We start with a nanobody modelled against a polymerase nucleotidyl transferase domain-containing protein from Chloroflexota. Every structure and binding effect here is computed, and none is measured in a laboratory.

The target sequence: MATSNPSRVKIKIPKKELIALCRRYQVQKLALFGSVLGNNFSADSDVDVLVSFLPNARIGLLTFSRLQRELAELFHRPVDLVPMDGLKPLIRDSVLADIEEIYAA

The starting binder: QVQLVETGGGLVQAGGSLRLSCAASGNISSIDAMGWFRQAPGKQRELVAAIRNDGKTEYADSVKGRFTISRDNTKGSVYLQMNSLKPEDTAVYYCAAYLRQGRVYKAQYWGRGTQVTVSS

Computed backbone of the complex, before any changes:
Amino acid sequence: MATSNPSRVKIKIPKKELIALCRRYQVQKLALFGSVLGNNFSADSDVDVLVSFLPNARIGLLTFSRLQRELAELFHRPVDLVPMDGLKPLIRDSVLADIEEIYAA
Amino acid sequence: QVQLVETGGGLVQAGGSLRLSCAASGNISSIDAMGWFRQAPGKQRELVAAIRNDGKTEYADSVKGRFTISRDNTKGSVYLQMNSLKPEDTAVYYCAAYLRQGRVYKAQYWGRGTQVTVSS
């Protein structure tokens, strides 16, 4: 079990804007992982973000790129957006054990 | 590893037509969709058109009815036929290859781009 210390998140999360964005894109969960939660986060680091969408969400080829761009604007940093279903099997359990959920529908 | 090379850009008068081509090489069997993005000076890169392996297409509203994406399944090539071109279509056009991750298509590989300039 990874630490649950809230101070480990290295960026500010604008809650109202994040909630509105996630509702528009029919997001089920959004979570931070990777260096944004640890000591290796730098001014040049991307923010690693996991996403899942509601079961009935319409996910076109445009949806993912638009959401990634809008999250990057919101966080004022580049975002590496990863679908939860896209995690490689070898690392899936370890990544999911050490996340910081920032939105749940 | 996938490499993408765009060709077919150039200068064309408003109202004219242009056909872009993108050739994929490397591990092309891993590609689940291909598409075209464009970036005008001072603007963010935007999706123009994309086509899935099953033939389903998506277009940005600004190009719908004027642009047509197609593919050659045997060569890993994708094409963008651009008709009724407007000066607003002036941009660098980038080919992208998507990998499917669950229900989501993620644009993973990018070409270097080809310039399209539409003069009035």

Numbering runs sequentially along each chain, not by an antibody scheme. The binder surrounds the target's helical L61 with A50, R52 and E58 from CDR2 and Y98 and Y105 from CDR3. Its framework residues L47 and Q44 rest on target L62 and R69. Elsewhere in CDR3, R103 hydrogen-bonds to target backbone, V104 lies on a hydrophobic patch, and K106 pairs with target D80. This design is our current lead.

## Mutant 1: A50L and Y98I

We begin with two binder residues that both lie against target L61. Taken together, A50L and Y98I appear to strongly disfavor predicted binding. No reliable pose emerges. The fit around that leucine may be disturbed, but we cannot blame either mutation separately.

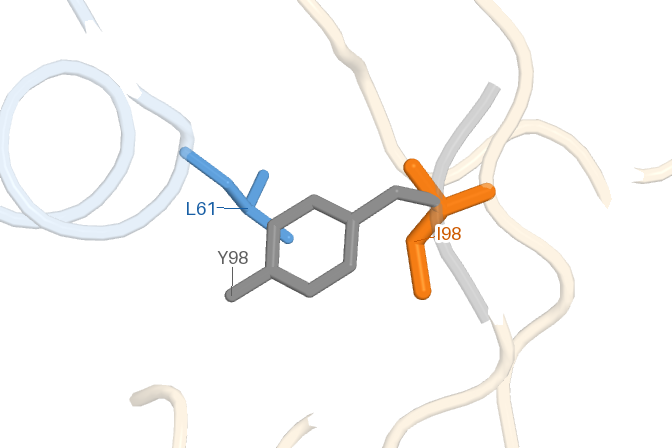
Y98I beside target L61, with the old side chain gray, the new one orange and target residues blue. Throughout, dashed lines are the polar contacts of just the one model drawn; a bond that most other predictions lack is treated as absent in the text.

## Mutant 2: E58M

Binder E58 touches target G60 and L61 and hydrogen-bonds to the L61 backbone. Introduced into this binder, E58M is a large predicted setback, and the binder's placement becomes uncertain. Methionine probably cannot replace the carboxylate as a hydrogen-bond acceptor.

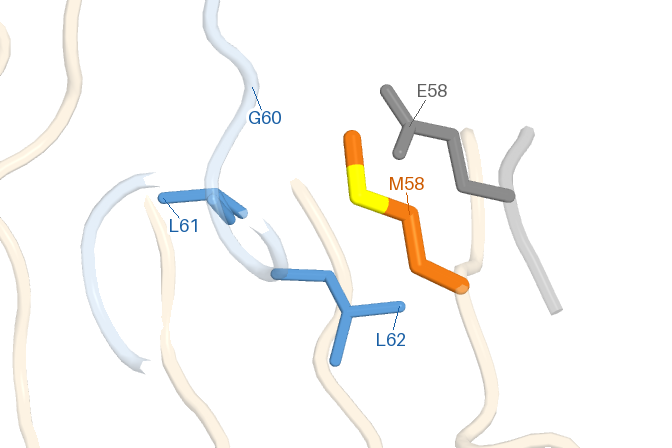
E58M beside target G60, L61 and L62.

## Mutant 3: Y59M

Next door, binder Y59 only grazes target L62. A quick look at Y59M: it seems binding-neutral in the prediction. Methionine makes the same glancing contact, which suggests a peripheral position, and binder R103 comes off target I59. We keep the starting design.

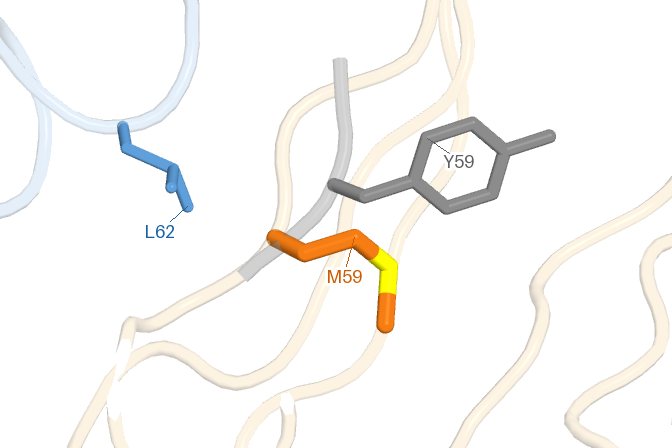
Y59M beside target L62.

## Mutant 4: R52V

Binder R52 lays a long, charged side chain against target L61. R52V is expected to raise affinity greatly, and it gives us a new current lead.

Valine itself only brushes L61. Meanwhile, binder L47 gains contact with that leucine and binder R103 makes a backbone hydrogen bond to target D85, while CDR3 loses packing against target I59 and F53. Removing a bulky charge may let the neighbors settle around the hydrophobic helix.

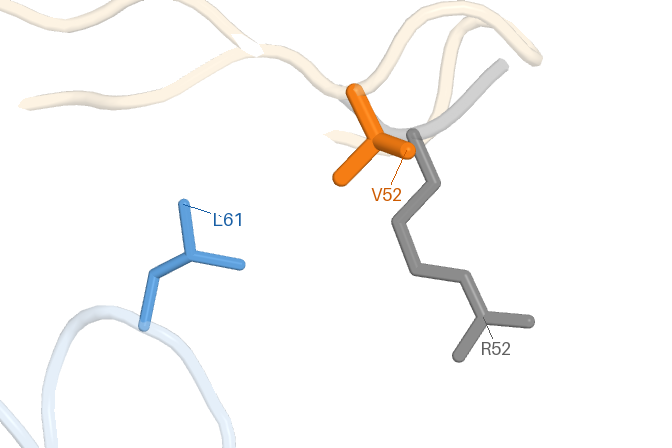
R52V beside target L61.

## Mutant 5: Y98W and R103H

Binder Y98 touches target L61, while R103 hydrogen-bonds to the backbone of target L54 and A57 and, through its own backbone, to D85. Our note on Y98W with R103H: the pair greatly weakens modelled binding. There is no trustworthy pose. Histidine may lack reach, or tryptophan may crowd the site.

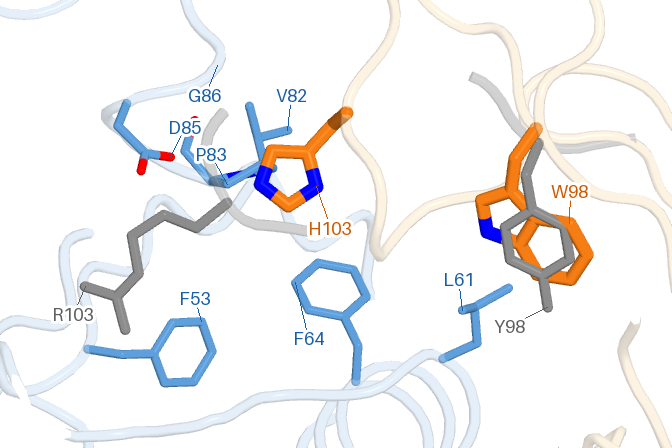
R103H and Y98W laid onto the earlier pose, near target F53, L61, F64, P83 and D85.

## Mutant 6: G102D

Now look at G102D, where the binder's glycine skims target D85 and G86. The predicted call: sharply reduced binding. Aspartate gains a salt bridge with target K88, but binder R103 loses its bonds to target L54 and D85, and binder A50 leaves target L61. A side chain here may reshape the loop at a cost the salt bridge cannot repay.

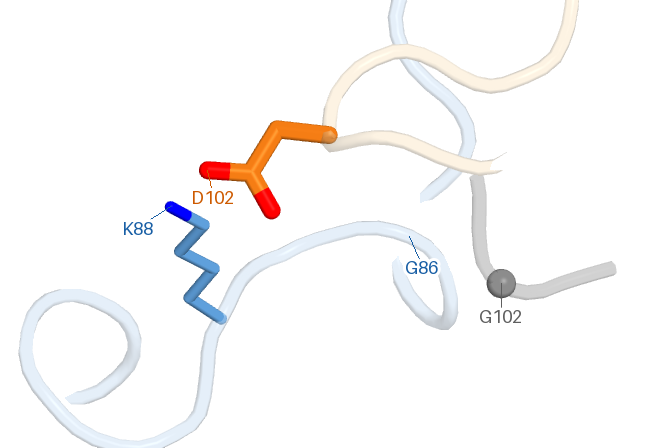
G102D near target G86 and K88, with the old binder laid onto the new pose.

## Mutant 7: Y98F and R103W

Y98F removes a hydroxyl beside target L61, and R103W replaces the arginine bonded to target L54, A57 and D85. Taken as a pair, they appear to heavily disfavor computed binding. No dependable complex results. Losing arginine's hydrogen-bond donors is a plausible cause, though this mutant does not isolate it.

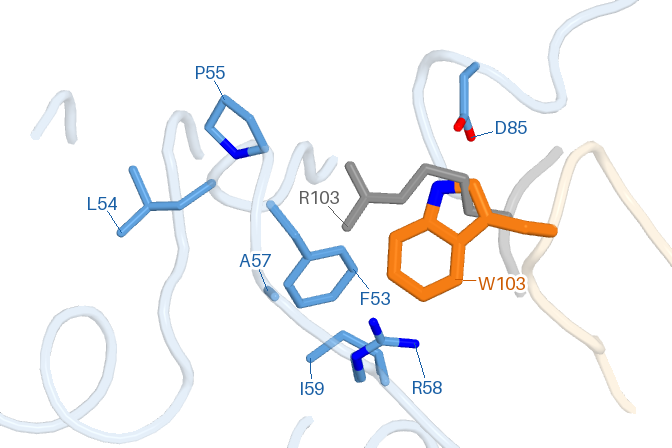
R103W laid onto the earlier pose, near target F53, L54, P55, A57 and D85.

## Mutant 8: Q101M

Binder Q101 makes only light contact with target P83, D85 and G86. Introduced into the current lead, Q101M is a predicted improvement, and we carry it forward with R52V.

Methionine settles against target P83 and G86. Binder V104 regains target F53, although R103 loses its bond to target D85. A flexible, nonpolar side chain probably suits this proline and glycine surface better than an amide does.

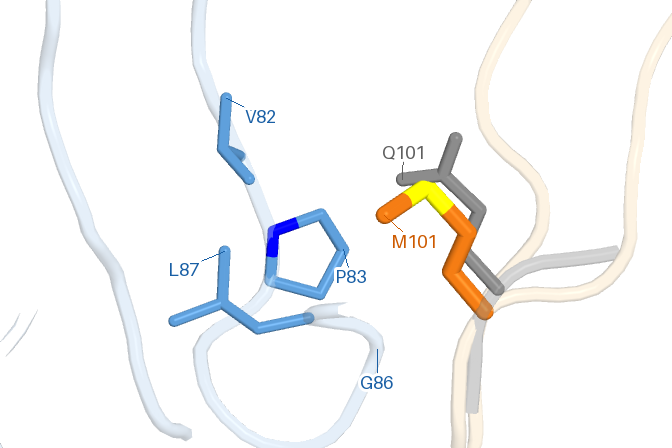
Q101M beside target V82, P83, G86 and L87.

## Mutant 9: K56R and K106Y

Binder K56 has no lasting target contact. K106 forms a salt bridge with target D80, bonds to the L81 backbone and touches L81 and V82. K56R with K106Y is expected to raise affinity, so both join the current lead.

Binder R56 still finds no steady partner. Y106 hydrogen-bonds to target D80 and lies across V82 and P83. That mix of polar and ring contacts could explain the gain, but the two mutations arrive together.

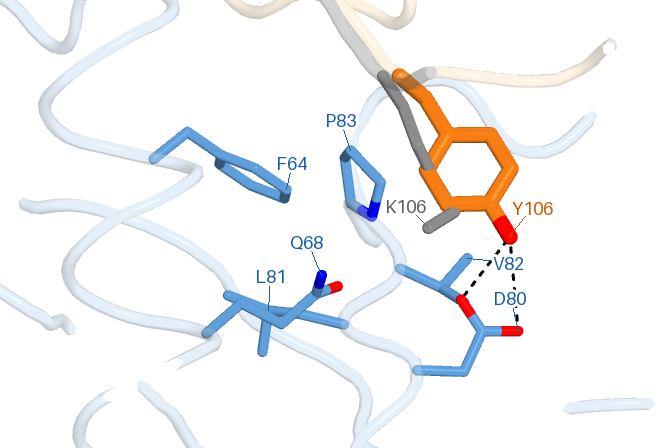
K106Y beside target F64, D80, L81, V82 and P83.

## Mutant 10: M101Q and Y106K

These mutations restore the original residues in place of the methionine on target P83 and G86 and the tyrosine on target D80, V82 and P83. Our note here: M101Q with Y106K greatly weakens predicted binding.

Lysine recovers its salt bridge, while glutamine keeps only its packing against target P83. Binder R56 remains, so it appears unable to compensate. The larger nonpolar surface at these two positions probably matters more than the charge pair.

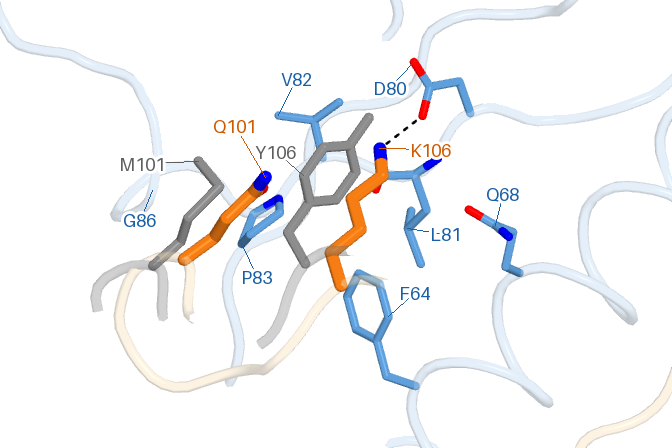
Y106K and M101Q beside target D80, L81, V82, P83 and G86.

## Mutant 11: Y98M and V104W

Binder Y98 meets target L61, and V104 nestles among target F53, I59 and P83. At a glance, Y98M with V104W seems to hurt modelled binding badly. The binder has no well-defined pose. Tryptophan may be too large for valine's space, though the two effects cannot be separated.

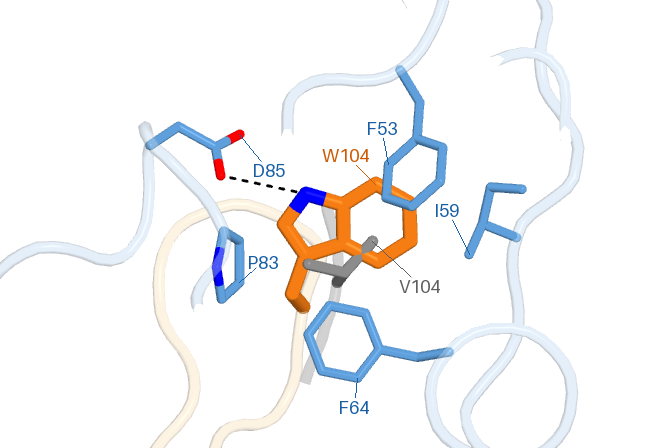
V104W beside target F53, I59, F64, P83 and D85.

## Mutant 12: E58S

In the current lead, binder E58 touches target G60, L61 and L62 and bonds to the backbone of both leucines. We turn to E58S, and the predicted call is reduced binding. Serine keeps only contact with L62, and the binder framework loses some of its hold on target R69. Serine is probably too short to reach the backbone.

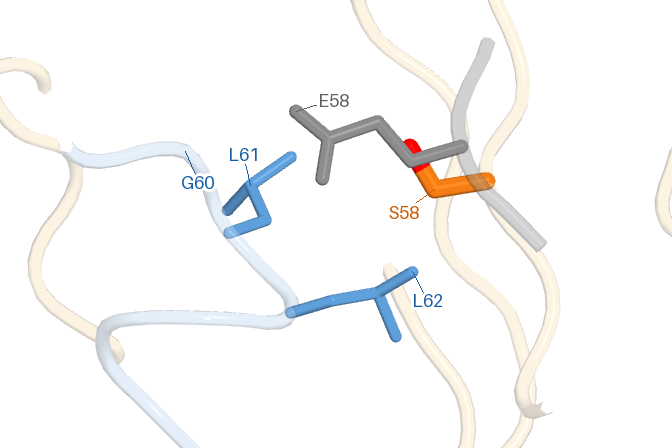
E58S beside target G60, L61 and L62.

## Mutant 13: G102L

Here leucine replaces the binder glycine that brushes target D85 and G86. Taken on its own, G102L appears to strongly disfavor predicted binding. Its backbone bonds to target D85, but binder R103 rearranges, gaining a bond to target I59 and losing those to F53 and A57. As with aspartate, a side chain here seems to disturb the neighboring arginine.

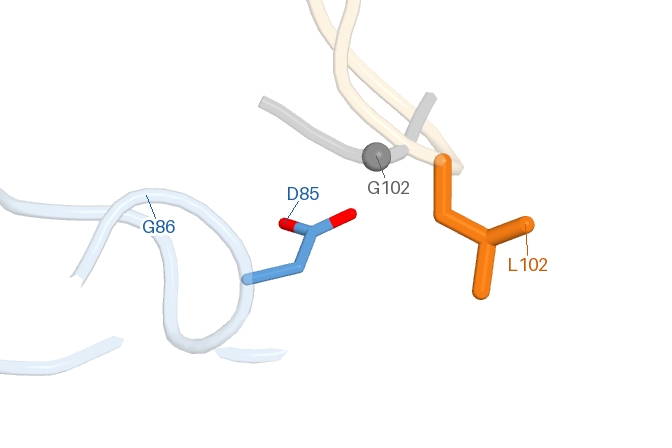
G102L beside target D85 and G86.

## Mutant 14: E58T

Threonine now replaces the glutamate that holds the backbone of target L61 and L62. Introduced into this binder, E58T is a major setback for computed binding. Threonine scarcely reaches either leucine, and framework contacts with target R69 again fall away. A short hydroxyl side chain seems a poor substitute for the carboxylate.

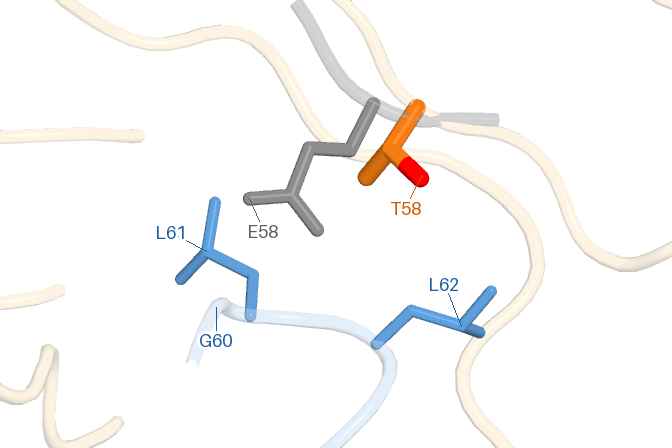
E58T beside target G60, L61 and L62.

## Mutant 15: E58R

E58R offers a long side chain of opposite charge where glutamate meets target G60, L61 and L62. On a quick pass, it seems to hurt predicted binding severely, leaving no convincing pose. The target backbone here probably presents NH groups that need an acceptor, and arginine is a donor.

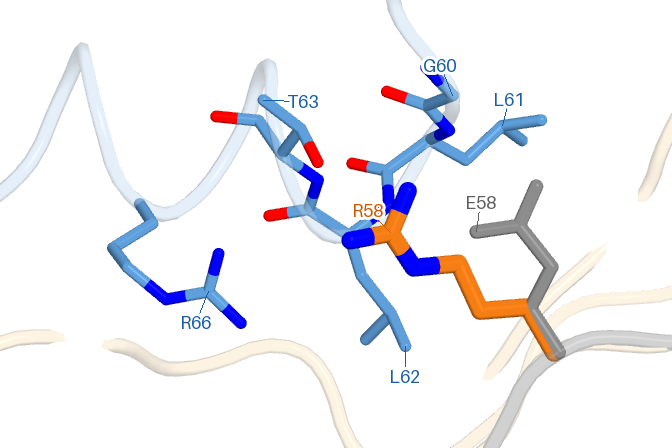
E58R laid onto the earlier pose, near target G60, L61, L62, T63 and R66.

## Mutant 16: G102Q

G102Q puts a neutral, polar side chain on the binder glycine that skirts target D85 and G86. It is expected to lower affinity. The new residue's backbone bonds to target D85, while binder R103 loses its bonds to target F53 and L54. Charged, nonpolar and polar replacements all fall behind, suggesting that glycine's small size or flexibility is what matters.

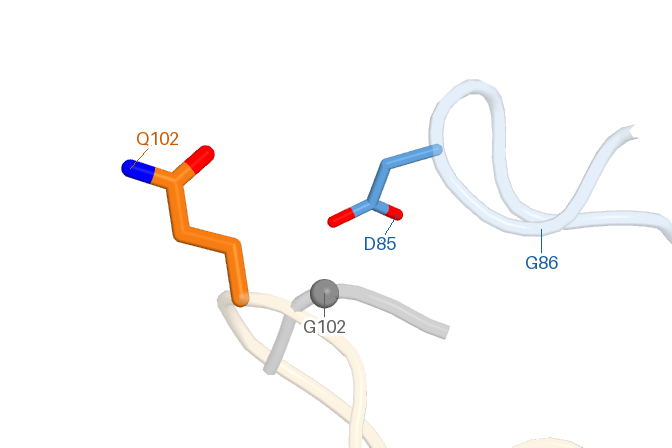
G102Q beside target D85 and G86.

## Mutant 17: Y98A

Y98A removes the binder ring that leans on target L61. Our note on this one: it leaves predicted binding about as it is, and the current lead stays.

Alanine still touches L61, so the ring seems dispensable. Binder E58 loses some packing and its bond to target L62, and binder R103 approaches the like charge of target R58. The contacts do not explain why those changes cost so little.

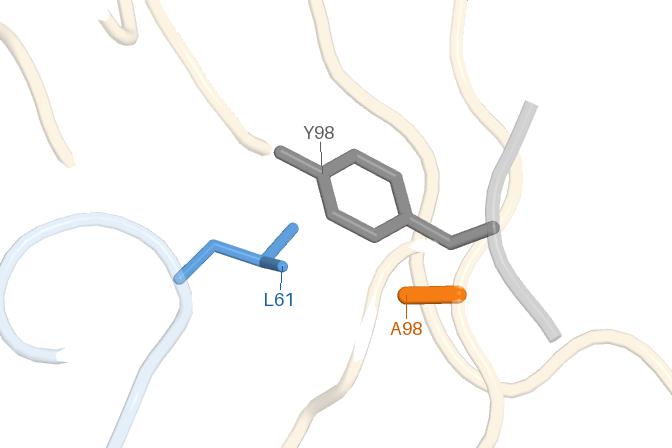
Y98A beside target L61.

## Mutant 18: R103G and Y106W

Binder R103 bonds to the backbone of target F53, L54, P55 and A57, while Y106 bonds to target D80 and covers V82 and P83. For R103G with Y106W, the predicted call is much reduced binding. No pose can be trusted. Both the guanidinium and the hydroxyl are gone, and either loss could contribute.

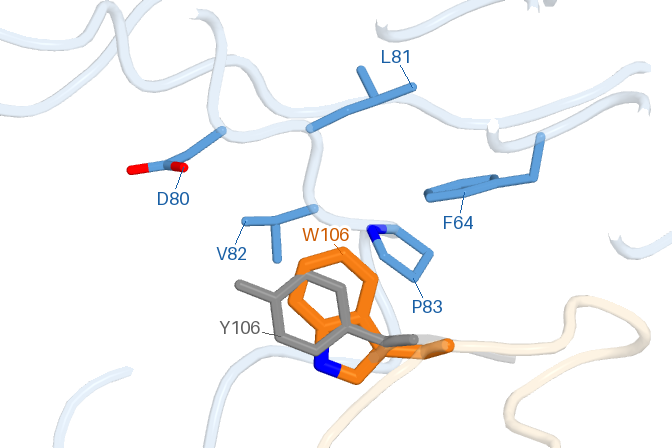
Y106W beside target F64, D80, L81, V82 and P83.

## Mutant 19: R103I

R103I changes only the arginine that grips the backbone of target F53, L54, P55 and A57. Taken on its own, it appears to strongly disfavor modelled binding. Isoleucine merely rests against target A57, and a new contact between binder Y106 and target F64 does not compensate. The loop's carbonyls probably need arginine's hydrogen-bond donors.

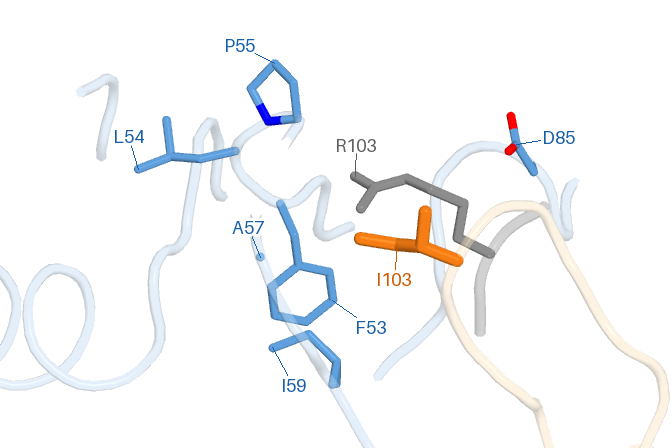
R103I beside target F53, L54, P55, A57, I59 and D85.

## What the target asks of a binder

The best design overall is mutant 9, which carries R52V, K56R, Q101M and K106Y. It is predicted to bind far better than the start, with a confidently modelled interface.

Its sequence: QVQLVETGGGLVQAGGSLRLSCAASGNISSIDAMGWFRQAPGKQRELVAAIVNDGRTEYADSVKGRFTISRDNTKGSVYLQMNSLKPEDTAVYYCAAYLRMGRVYYAQYWGRGTQVTVSS

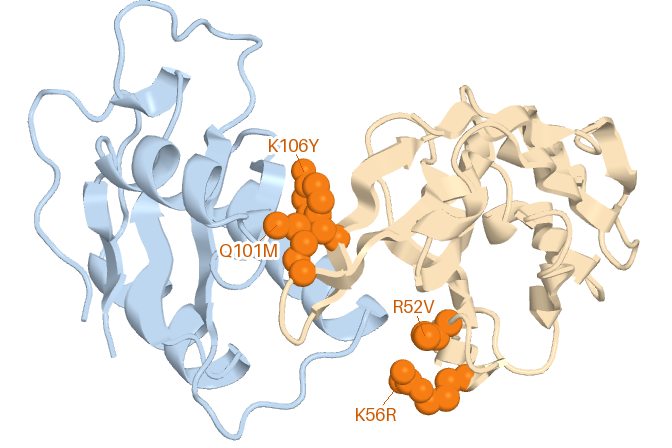
The whole final complex, with the target pale blue, the binder pale orange and side chains that differ from the start as orange spheres.

The predictions favor two polar anchors on the binder: glutamate at 58 for the backbone of target L61 and L62, and arginine at 103 for the backbone around target L54. They also favor hydrophobic cover, with binder L47, A50, Y98 and Y105 around target L61, and V104 against target F53, I59 and P83. On the binder, valine is preferred to arginine at 52, and methionine to glutamine at 101. Tyrosine looks suitable at 106, although neither it nor R56 is tested alone, and position 98 tolerates alanine.

The predictions argue against shortening binder E58 or removing its carboxylate, replacing R103, or adding a side chain at G102. Extra bulk at binder positions 50 and 104 is suspect too, though only from paired mutations. They favor keeping the backbone hydrogen bonds and nonpolar fit over trading either for a salt bridge.